Designing a nanobody against a Caulobacteraceae Hpt domain

The surface covered by this nanobody was a largely helical face of an Hpt domain-containing protein from Caulobacteraceae. It offered a patch of leucine, isoleucine and phenylalanine side chains, bordered by positively charged arginines. All the structures and binding effects described here were predicted by computation, and none was measured.

The target sequence: MSTDPLAALKRRFLDRCREDHDRLTAGLAGEELDRLVHRLAGIAGSFGFVELGETAARIDMARSEGVMPSRGDLEALSRALEALRDPDRSGAR

The starting nanobody: QVQLQESGGGLVQAGGSLRLSCAASGNIFGIDDVGWYRQAPGKEREFVAAIFPSGLTAYADSVKGRFTISRDNAKNTVYLQMNSLKPEDTAVYYCASDFGDYWGQGTQVTVSS

Predicted structure:
Amino acid sequence: MSTDPLAALKRRFLDRCREDHDRLTAGLAGEELDRLVHRLAGIAGSFGFVELGETAARIDMARSEGVMPSRGDLEALSRALEALRDPDRSGAR
Amino acid sequence: QVQLQESGGGLVQAGGSLRLSCAASGNIFGIDDVGWYRQAPGKEREFVAAIFPSGLTAYADSVKGRFTISRDNAKNTVYLQMNSLKPEDTAVYYCASDFGDYWGQGTQVTVSS
């Protein structure tokens, strides 16, 4: 049975999101957090995860302006990444 | 640190062809997924094509059959051959590794009707 390469690529993206969530839960901060949110802002919408991308973009903008991201946005980011760990709840199709 | 540089963009008539290149300063192509993404003005960046470390390739439905991604490990370069171009393909094209850990600066492709 052949495997759909695009579906395989989406699964690999979701594996990265799992890693992102693990790092965020472990207290990721500073420049590493900046890189994580900048990456997600740039790419998540390409795989259909628009809300994740928009949340990351708000945090990315705050960081680029030298402002602390709101606690609400950081919590929303964590919730969005957590939701993607559940195959039945993996965002847009 | 890895740097990516796109080249090969330009203005082309509909039905024409272009080949984009993404050259890497480090050895990323044996380790990471590498992909092409594009963004037209006012639109979200969209996935175009990717090549896995294994050599397996994936394409967005909108480009399947017209675009081909390939890799030359000796040159640390990934290519996007774009055939049968349409005005809808007009965008800035970016290469990226590992789902956006490293991005190029982009190269403009403009397809005129």
């Amino acid at each position: 049975m052949s495997t759909d390469p695009l579906a395989a690529l989406k699964r690999r993206f979701l594996d990265r999101c799992r890693e992102d969530h693990d790092r965020l839960t472990a207290g990721l901060a500073g420049e590493e957090l900046d890189r994580l949110v900048h990456r997600l802002a740039g790419i998540a919408g390409s795989f259909g995860f628009v809300e994740l991308g928009e949340t990351a973009a708000r945090i990315d903008m705050a960081r680029s302006e030298g402002v602390m991201p709101s606690r609400g946005d950081l919590e929303a980011l964590s919730r969005a990444l957590e939701a993607l760990r559940d195959p039945d709840r993996s965002g847009a199709r | 640190q890895v740097q990516l540089q796109e080249s090969g963009g330009g203005l082309v008539q509909a039905g024409g062809s272009l080949r984009l290149s993404c050259a890497a300063s480090g050895n990323i192509f044996g380790i990471d997924d590498v992909g092409w993404y594009r963004q037209a003005p006012g639109k979200e960046r969209e996935f175009v094509a990717a090549i896995f470390p294994s050599g397996l390739t994936a394409y967005a439905d909108s480009v399947k059959g017209r675009f081909t991604i390939s890799r030359d490990n000796a040159k640390n370069t990934v290519y996007l051959q774009m055939n049968s171009l349409k005005p809808e393909d007009t965008a800035v094209y970016y290469c990226a590794s590992d789902f956006g850990d490293y991005w190029g600066q982009g190269t403009q492709v403009t397809v005129s009707s």

Residues were numbered sequentially along each chain, not by an antibody convention. At the start, the binder's framework and CDR2 lay against the target's Pro5, Leu6, Leu9, Ile43 and Phe47, while CDR1 and CDR3 reached its Arg12, Arg16 and Arg39. Each design was made from, and compared with, the best one so far, called the baseline. Edits always refer to the binder.

Design 1. D33Y/Y59L/F99L/G100Y changed all three CDRs. Asp33 had formed a salt bridge with target Arg12, and Phe99 had packed against target Leu9, Arg12, Phe13, Arg16 and Phe47. Tyr59 had grazed the target's Leu6, and Gly100 its Arg39 and Ile43. The design was predicted to bind far more weakly, with no reliable pose. Losing the broad ring of Phe99 was a plausible cause, though four simultaneous edits left that unproven.

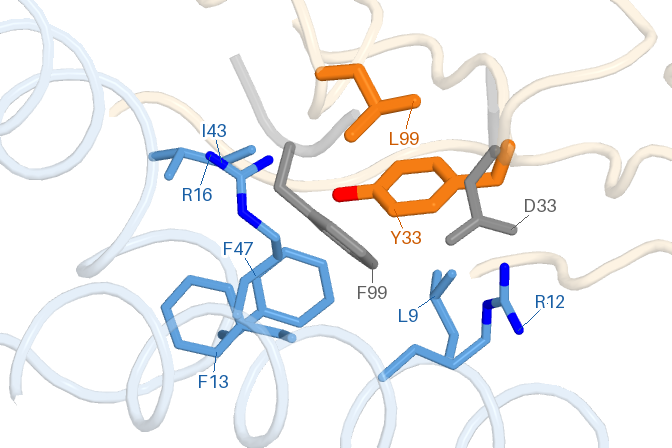
F99L and D33Y overlaid on the baseline pose near target Leu9, Arg12 and Phe13, with old side chains gray, new ones orange and target residues blue. Throughout, dashed lines are the polar contacts of just the one model drawn; a bond that most other predictions lack is treated as absent in the text.

Design 2. A50P/D98K replaced a CDR2 alanine that rested on target Leu9 and a CDR3 aspartate with a backbone hydrogen bond to target Arg16. The pair was expected to hurt badly, and the model could not place the binder with confidence. Proline may have distorted the strand, or lysine may have brought unwelcome positive charge toward the arginine.

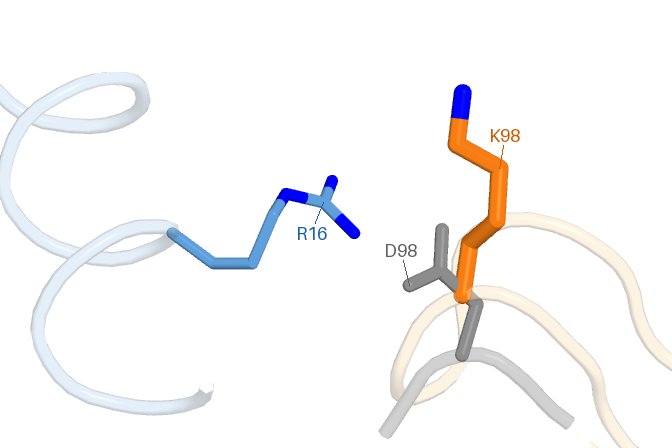
D98K beside target Arg16.

Design 3. F52W/A58W/G100F/D101H put rings at four positions. Phe52 had covered target Ala8, Leu9 and Arg12, and Ala58 had touched target Pro5. Gly100 had made only glancing contact, while Asp101 had formed salt bridges with target Arg16 and Arg39. This was a far poorer predicted binder, without a convincing pose. It gave up the carboxylate between two arginines and added bulk that may not have fitted.

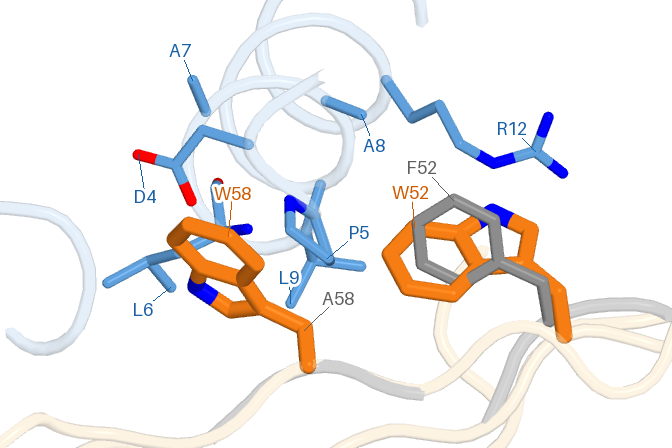
F52W and A58W overlaid on the baseline pose near target Pro5, Ala8, Leu9 and Arg12.

Design 4. D33W/A58I/D98W/F99Y enlarged the binder residues facing target Arg12, Pro5, Arg16 and the patch around Phe13, respectively. Together the edits were predicted to weaken binding greatly, and no dependable complex emerged. Crowding was one possible reason, and the loss of two negative charges near arginines was another.

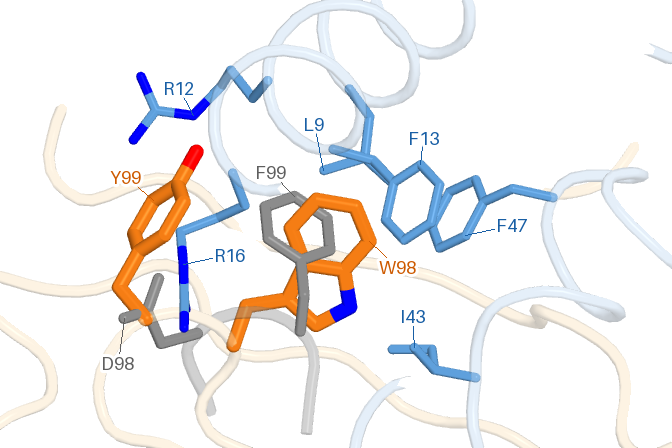
F99Y and D98W overlaid on the baseline pose near target Leu9, Phe13 and Arg16.

Design 5. D33L/D98N removed two carboxylates, one paired with target Arg12 and the other on the residue hydrogen-bonded to target Arg16. The design was predicted to bind more tightly and became the baseline. Leu33 now packed against target Leu9, and Asn98 kept the backbone hydrogen bond, which needed no charge. Added hydrophobic contact may have outweighed the lost salt bridge, although neither edit was tried alone. The result also made charge loss a less likely explanation for design 4.

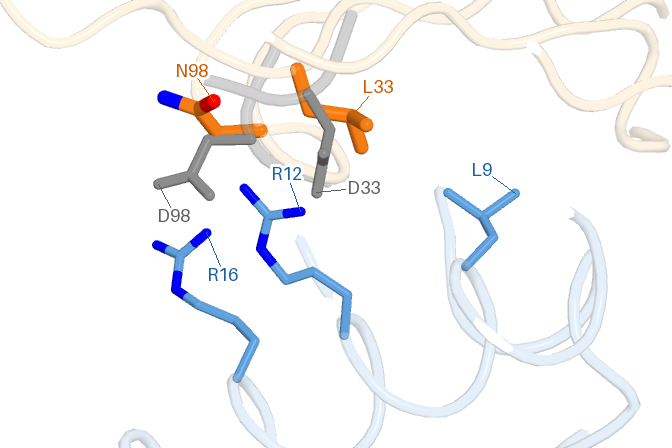
D98N and D33L with target Leu9, Arg12 and Arg16.

Design 6. F52G/T57M/A58L/G100S fell mostly in CDR2, where Phe52 had covered target Ala8, Leu9 and Arg12, Thr57 had brushed target Pro5, and Ala58 now met both Pro5 and Leu6. Gly100 had skimmed target Arg39. The combination was expected to hurt severely and gave no trustworthy pose. Removing the ring probably uncovered part of the target helix, while leucine may have been too large for position 58.

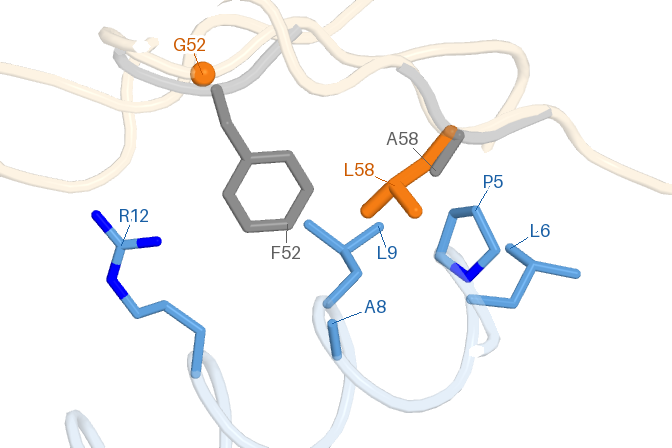
A58L and F52G overlaid on the baseline pose near target Pro5, Leu6, Leu9 and Arg12.

Design 7. F99M/G100Q changed two neighbors in CDR3. In this baseline Phe99 had lain against target Leu9, Arg12, Phe13 and Phe47, with Gly100 at the edge of target Arg39. A much poorer predicted binder resulted, and its placement was uncertain. Methionine is hydrophobic but lacks a flat, rigid face, and the loop may also have needed the backbone freedom of glycine.

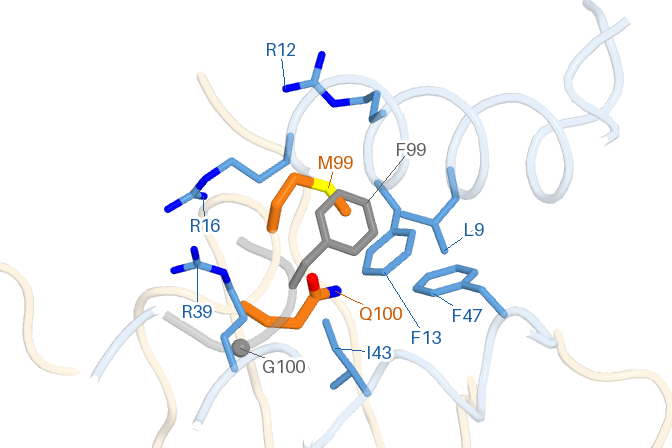
F99M and G100Q among target Leu9, Phe13, Arg39 and Phe47.

Design 8. F99D/G100L revisited the same ring on the hydrophobic patch and the same glycine beside target Arg39. These edits were predicted to weaken binding sharply, leaving no credible pose. Even with arginines nearby, a carboxylate would probably have been costly to bury against leucine and phenylalanine, and a leucine one position along evidently did not compensate.

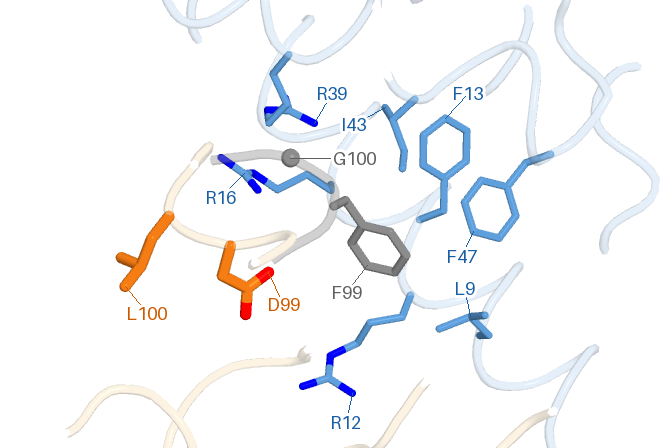
F99D and G100L overlaid on the baseline pose near target Leu9, Phe13, Arg39 and Phe47.

Design 9. A50S/F52Y/P53L/G100S added hydroxyl groups to Ala50 and Phe52, both in contact with target Leu9. It also replaced Pro53 and Gly100, which had lightly touched target Arg12 and Arg39, respectively. The design was predicted to bind much more weakly and could not be positioned reliably. A polar serine against Leu9 or a less flexible CDR3 could have been responsible.

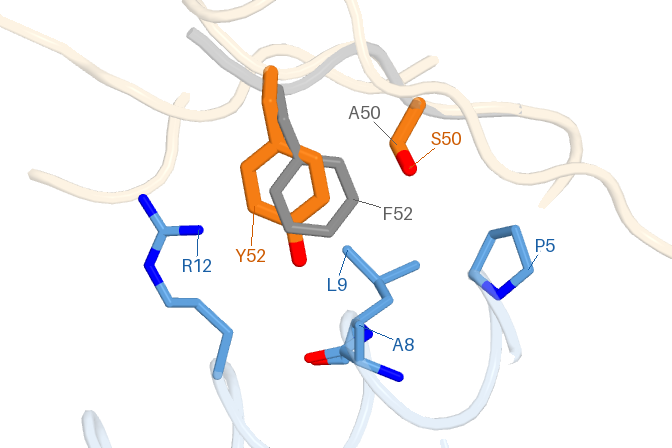
F52Y and A50S overlaid on the baseline pose near target Pro5, Ala8, Leu9 and Arg12.

Design 10. G30S/V34I/F52Y/P53R combined two CDR1 positions that had no lasting target contact with Phe52, on target Ala8, Leu9 and Arg12, and Pro53, just within reach of Arg12. This was a better predicted binder, and all four edits were carried forward. Tyr52 packed on Leu9 and Arg12, while Ser30, Ile34 and Arg53 made no steady contact. The binder's Phe47 gained contact with the target's own Phe47, whereas Leu33 left target Leu9 and Leu56 left target Pro5. A subtle reseating may have helped, but no single edit could be credited. Tyrosine at 52 was tolerated here, which pointed suspicion at the other edits in design 9.

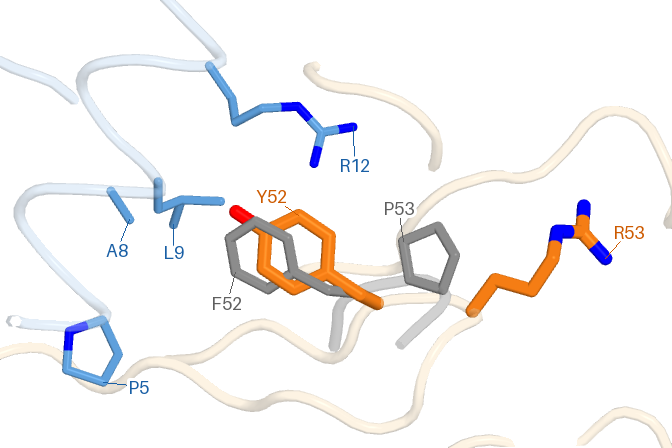
F52Y and P53R with target Pro5, Ala8, Leu9 and Arg12.

Design 11. Y59M/N98W replaced a tyrosine at the fringe of target Leu6 and the asparagine with the backbone hydrogen bond to target Arg16. The edits were expected to hurt a great deal, and no firm pose was found. As in design 4, tryptophan at 98 may have been too bulky for the loop to hold its place.

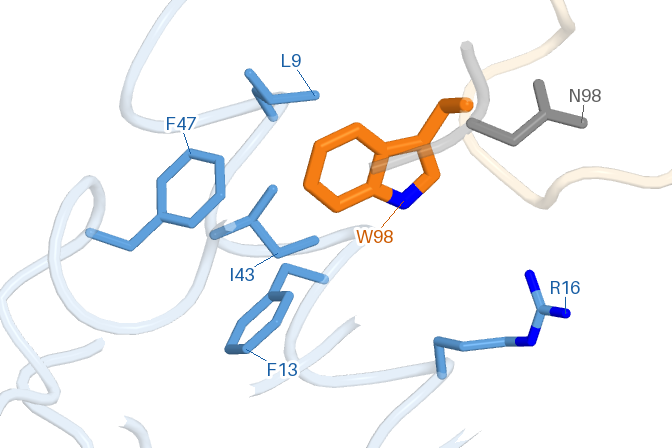
N98W near target Leu9, Phe13 and Arg16.

Design 12. F99Y/D101E added a hydroxyl to the ring on target Leu9, Arg12, Phe13 and Phe47, and lengthened the acid that bridged target Arg16 and Arg39. Conservative as it looked, the pair was predicted to weaken binding greatly, with no settled pose. Charge was preserved, so the trouble may have lain in glutamate's extra reach, in burying the hydroxyl, or in both.

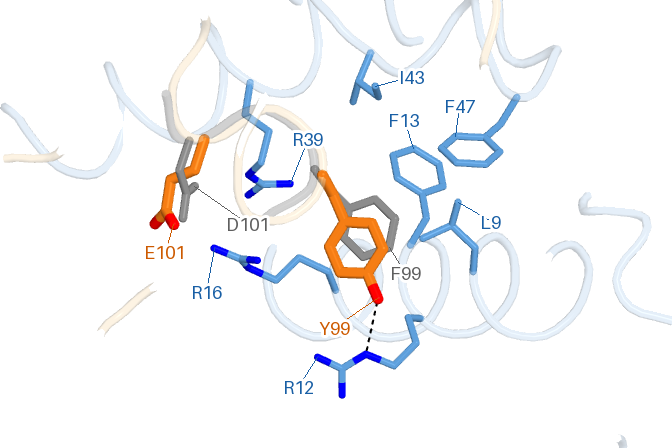
F99Y and D101E with target Phe13, Arg16, Arg39 and Phe47.

Design 13. Y52G/F99Y removed the ring lying on target Leu9 and Arg12 and again put tyrosine in place of the phenylalanine on the hydrophobic patch. The design was predicted to bind more weakly. Tyr99 kept the packing partners of Phe99 and added a hydrogen bond to the backbone of target Leu9, and binder Leu33 returned to Leu9. Gly52, however, made no stable contact, so the missing ring was a likely cost. Since tyrosine could be accommodated at 99, Glu101 became the stronger suspect in design 12.

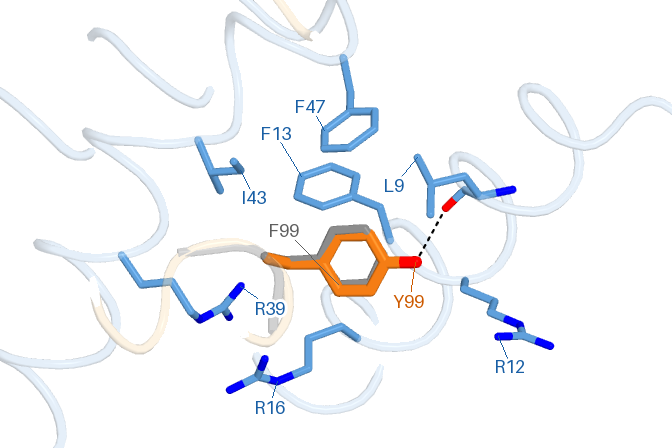
F99Y among target Leu9, Arg12, Phe13 and Phe47.

Design 14. F99S/G100D put small polar residues in place of the ring on the hydrophobic patch and the glycine that grazed target Arg39 and Ile43. It was a far poorer predicted binder, lacking a reliable pose. Serine probably left the patch uncovered, and any attraction between aspartate and Arg39 was apparently too little to make up for it.

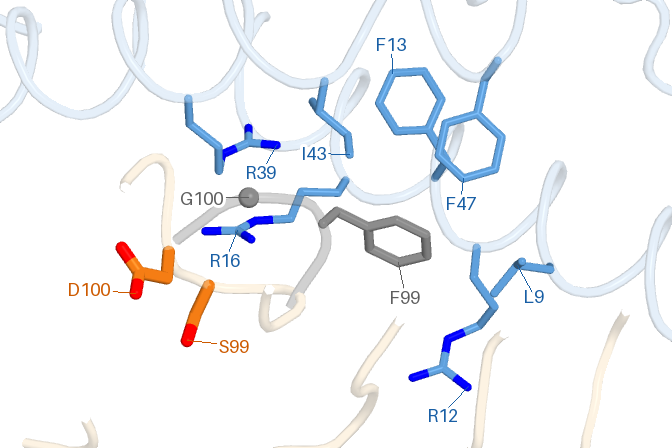
F99S and G100D overlaid on the baseline pose near target Phe13, Arg39, Ile43 and Phe47.

Design 15. F29D/L56G removed two hydrophobic side chains, one in CDR1 and one in CDR2, neither in steady contact with the target in this baseline. The edits were predicted to strengthen binding, and the design became the new baseline. Asp29 and Gly56 also stayed clear of the target, so the contacts did not explain the gain. An indirect effect on loop shape or overall charge was possible.

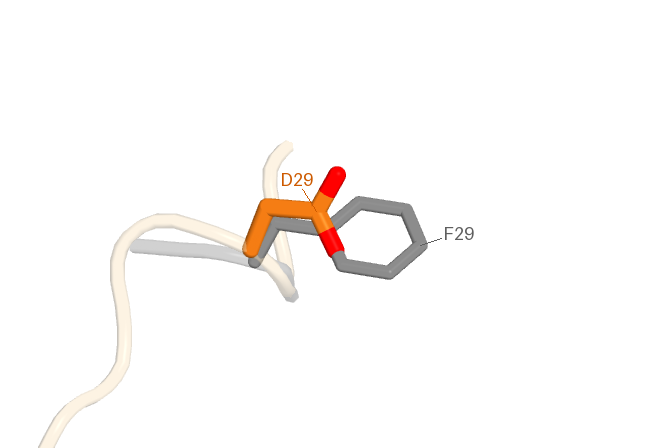
F29D, with no target residue close enough to be drawn.

Design 16. A50K/G100E introduced charges at the alanine against target Leu9 and the glycine bordering target Arg39 and Ile43. This design was predicted to bind far more weakly, and the model reached no clear pose. A long, charged lysine seemed ill suited to a snug hydrophobic site. Gly100 had also been replaced repeatedly without a predicted gain, though always alongside other edits.

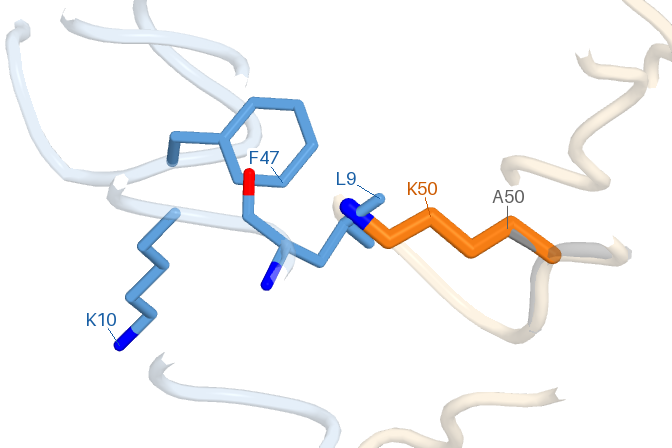
A50K overlaid on the baseline pose near target Leu9, Lys10 and Phe47.

Design 17. F99V/D101Q shrank Phe99, which had packed on target Leu9, Arg12, Phe13 and Phe47 and now also had a backbone hydrogen bond to target Arg39. It neutralized Asp101 as well, the partner of Arg16 and Arg39. The edits were expected to hurt heavily. The binder adopted a different pose, with Val99 on target Ser46 and Phe47 and Gln101 hydrogen-bonded to the backbone of target Gly42. This suggested that the ring and the salt bridges had helped fix the original orientation.

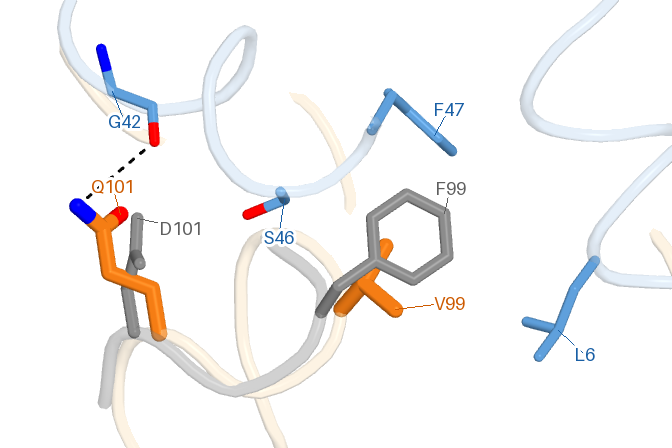
F99V and D101Q near target Leu6, Gly42, Ser46 and Phe47, with the old binder laid onto the new pose.

Design 18. A50F/Y59D enlarged the alanine on target Leu9 and put an acid in place of the tyrosine skirting target Leu6. The result was a much poorer predicted binder. Phe50 reached both Pro5 and Leu9 of the target, and Asp59 still only brushed Leu6. Meanwhile the binder's Tyr37 and Phe47 both lost target Phe47, and its Ala58 lost target Leu9. The larger ring probably acted as a wedge, gaining contact locally while lifting its neighbors away.

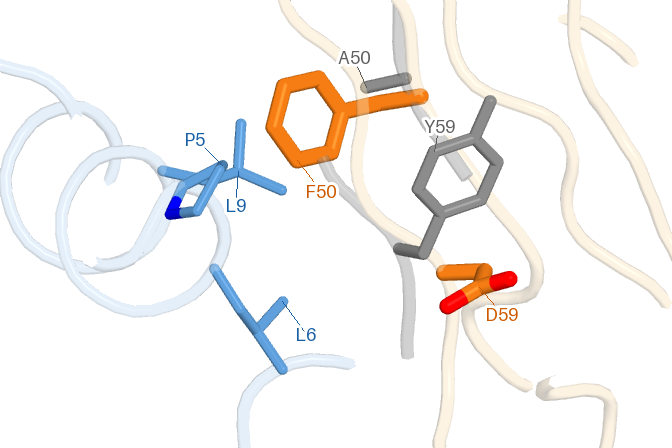
A50F and Y59D with target Pro5, Leu6 and Leu9.

The best design overall was design 15, which carried F29D/G30S/D33L/V34I/F52Y/P53R/L56G/D98N. It was predicted to bind far more tightly than the starting nanobody, and its interface was modelled with confidence.

The final sequence: QVQLQESGGGLVQAGGSLRLSCAASGNIDSIDLIGWYRQAPGKEREFVAAIYRSGGTAYADSVKGRFTISRDNAKNTVYLQMNSLKPEDTAVYYCASNFGDYWGQGTQVTVSS

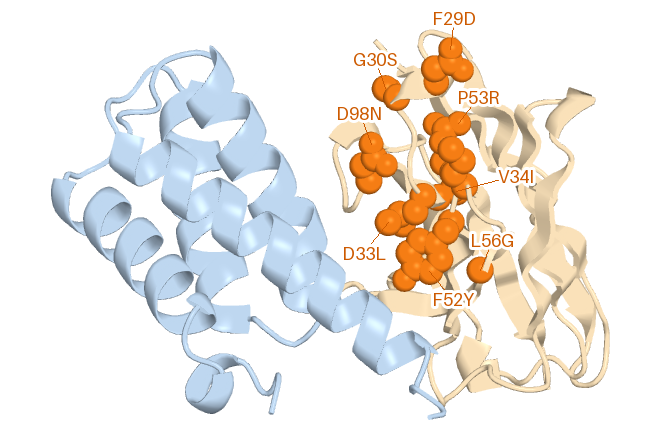
The whole final complex, with the target pale blue, the binder pale orange and the side chains that differ from the start as orange spheres.

What the predictions favored on this target was close, uncrowded cover of the hydrophobic patch. That meant phenylalanine at binder position 99, against target Leu9, Arg12, Phe13 and Phe47, and an aromatic ring at 52, over Leu9 and Arg12. The binder's framework residues Tyr37, Phe47 and Trp103 completed the cover from target Leu6 to Ile43, and its Arg45 had a backbone hydrogen bond to target Ser46. None of those four was edited, nor was binder Glu44, which sat near the like charge of target Glu54.

At the rim, the predictions favored the short carboxylate of binder Asp101 between target Arg16 and Arg39, with a compact residue such as asparagine at 98. The salt bridge from position 33 appeared dispensable. They also favored keeping the binder's Ala50, Ala58 and Gly100 small. Because edits always came in groups, the warnings were inferences too: avoid larger side chains at those three positions, tryptophan or lysine at 98, replacing Asp101, and stripping the ring from 52 or 99.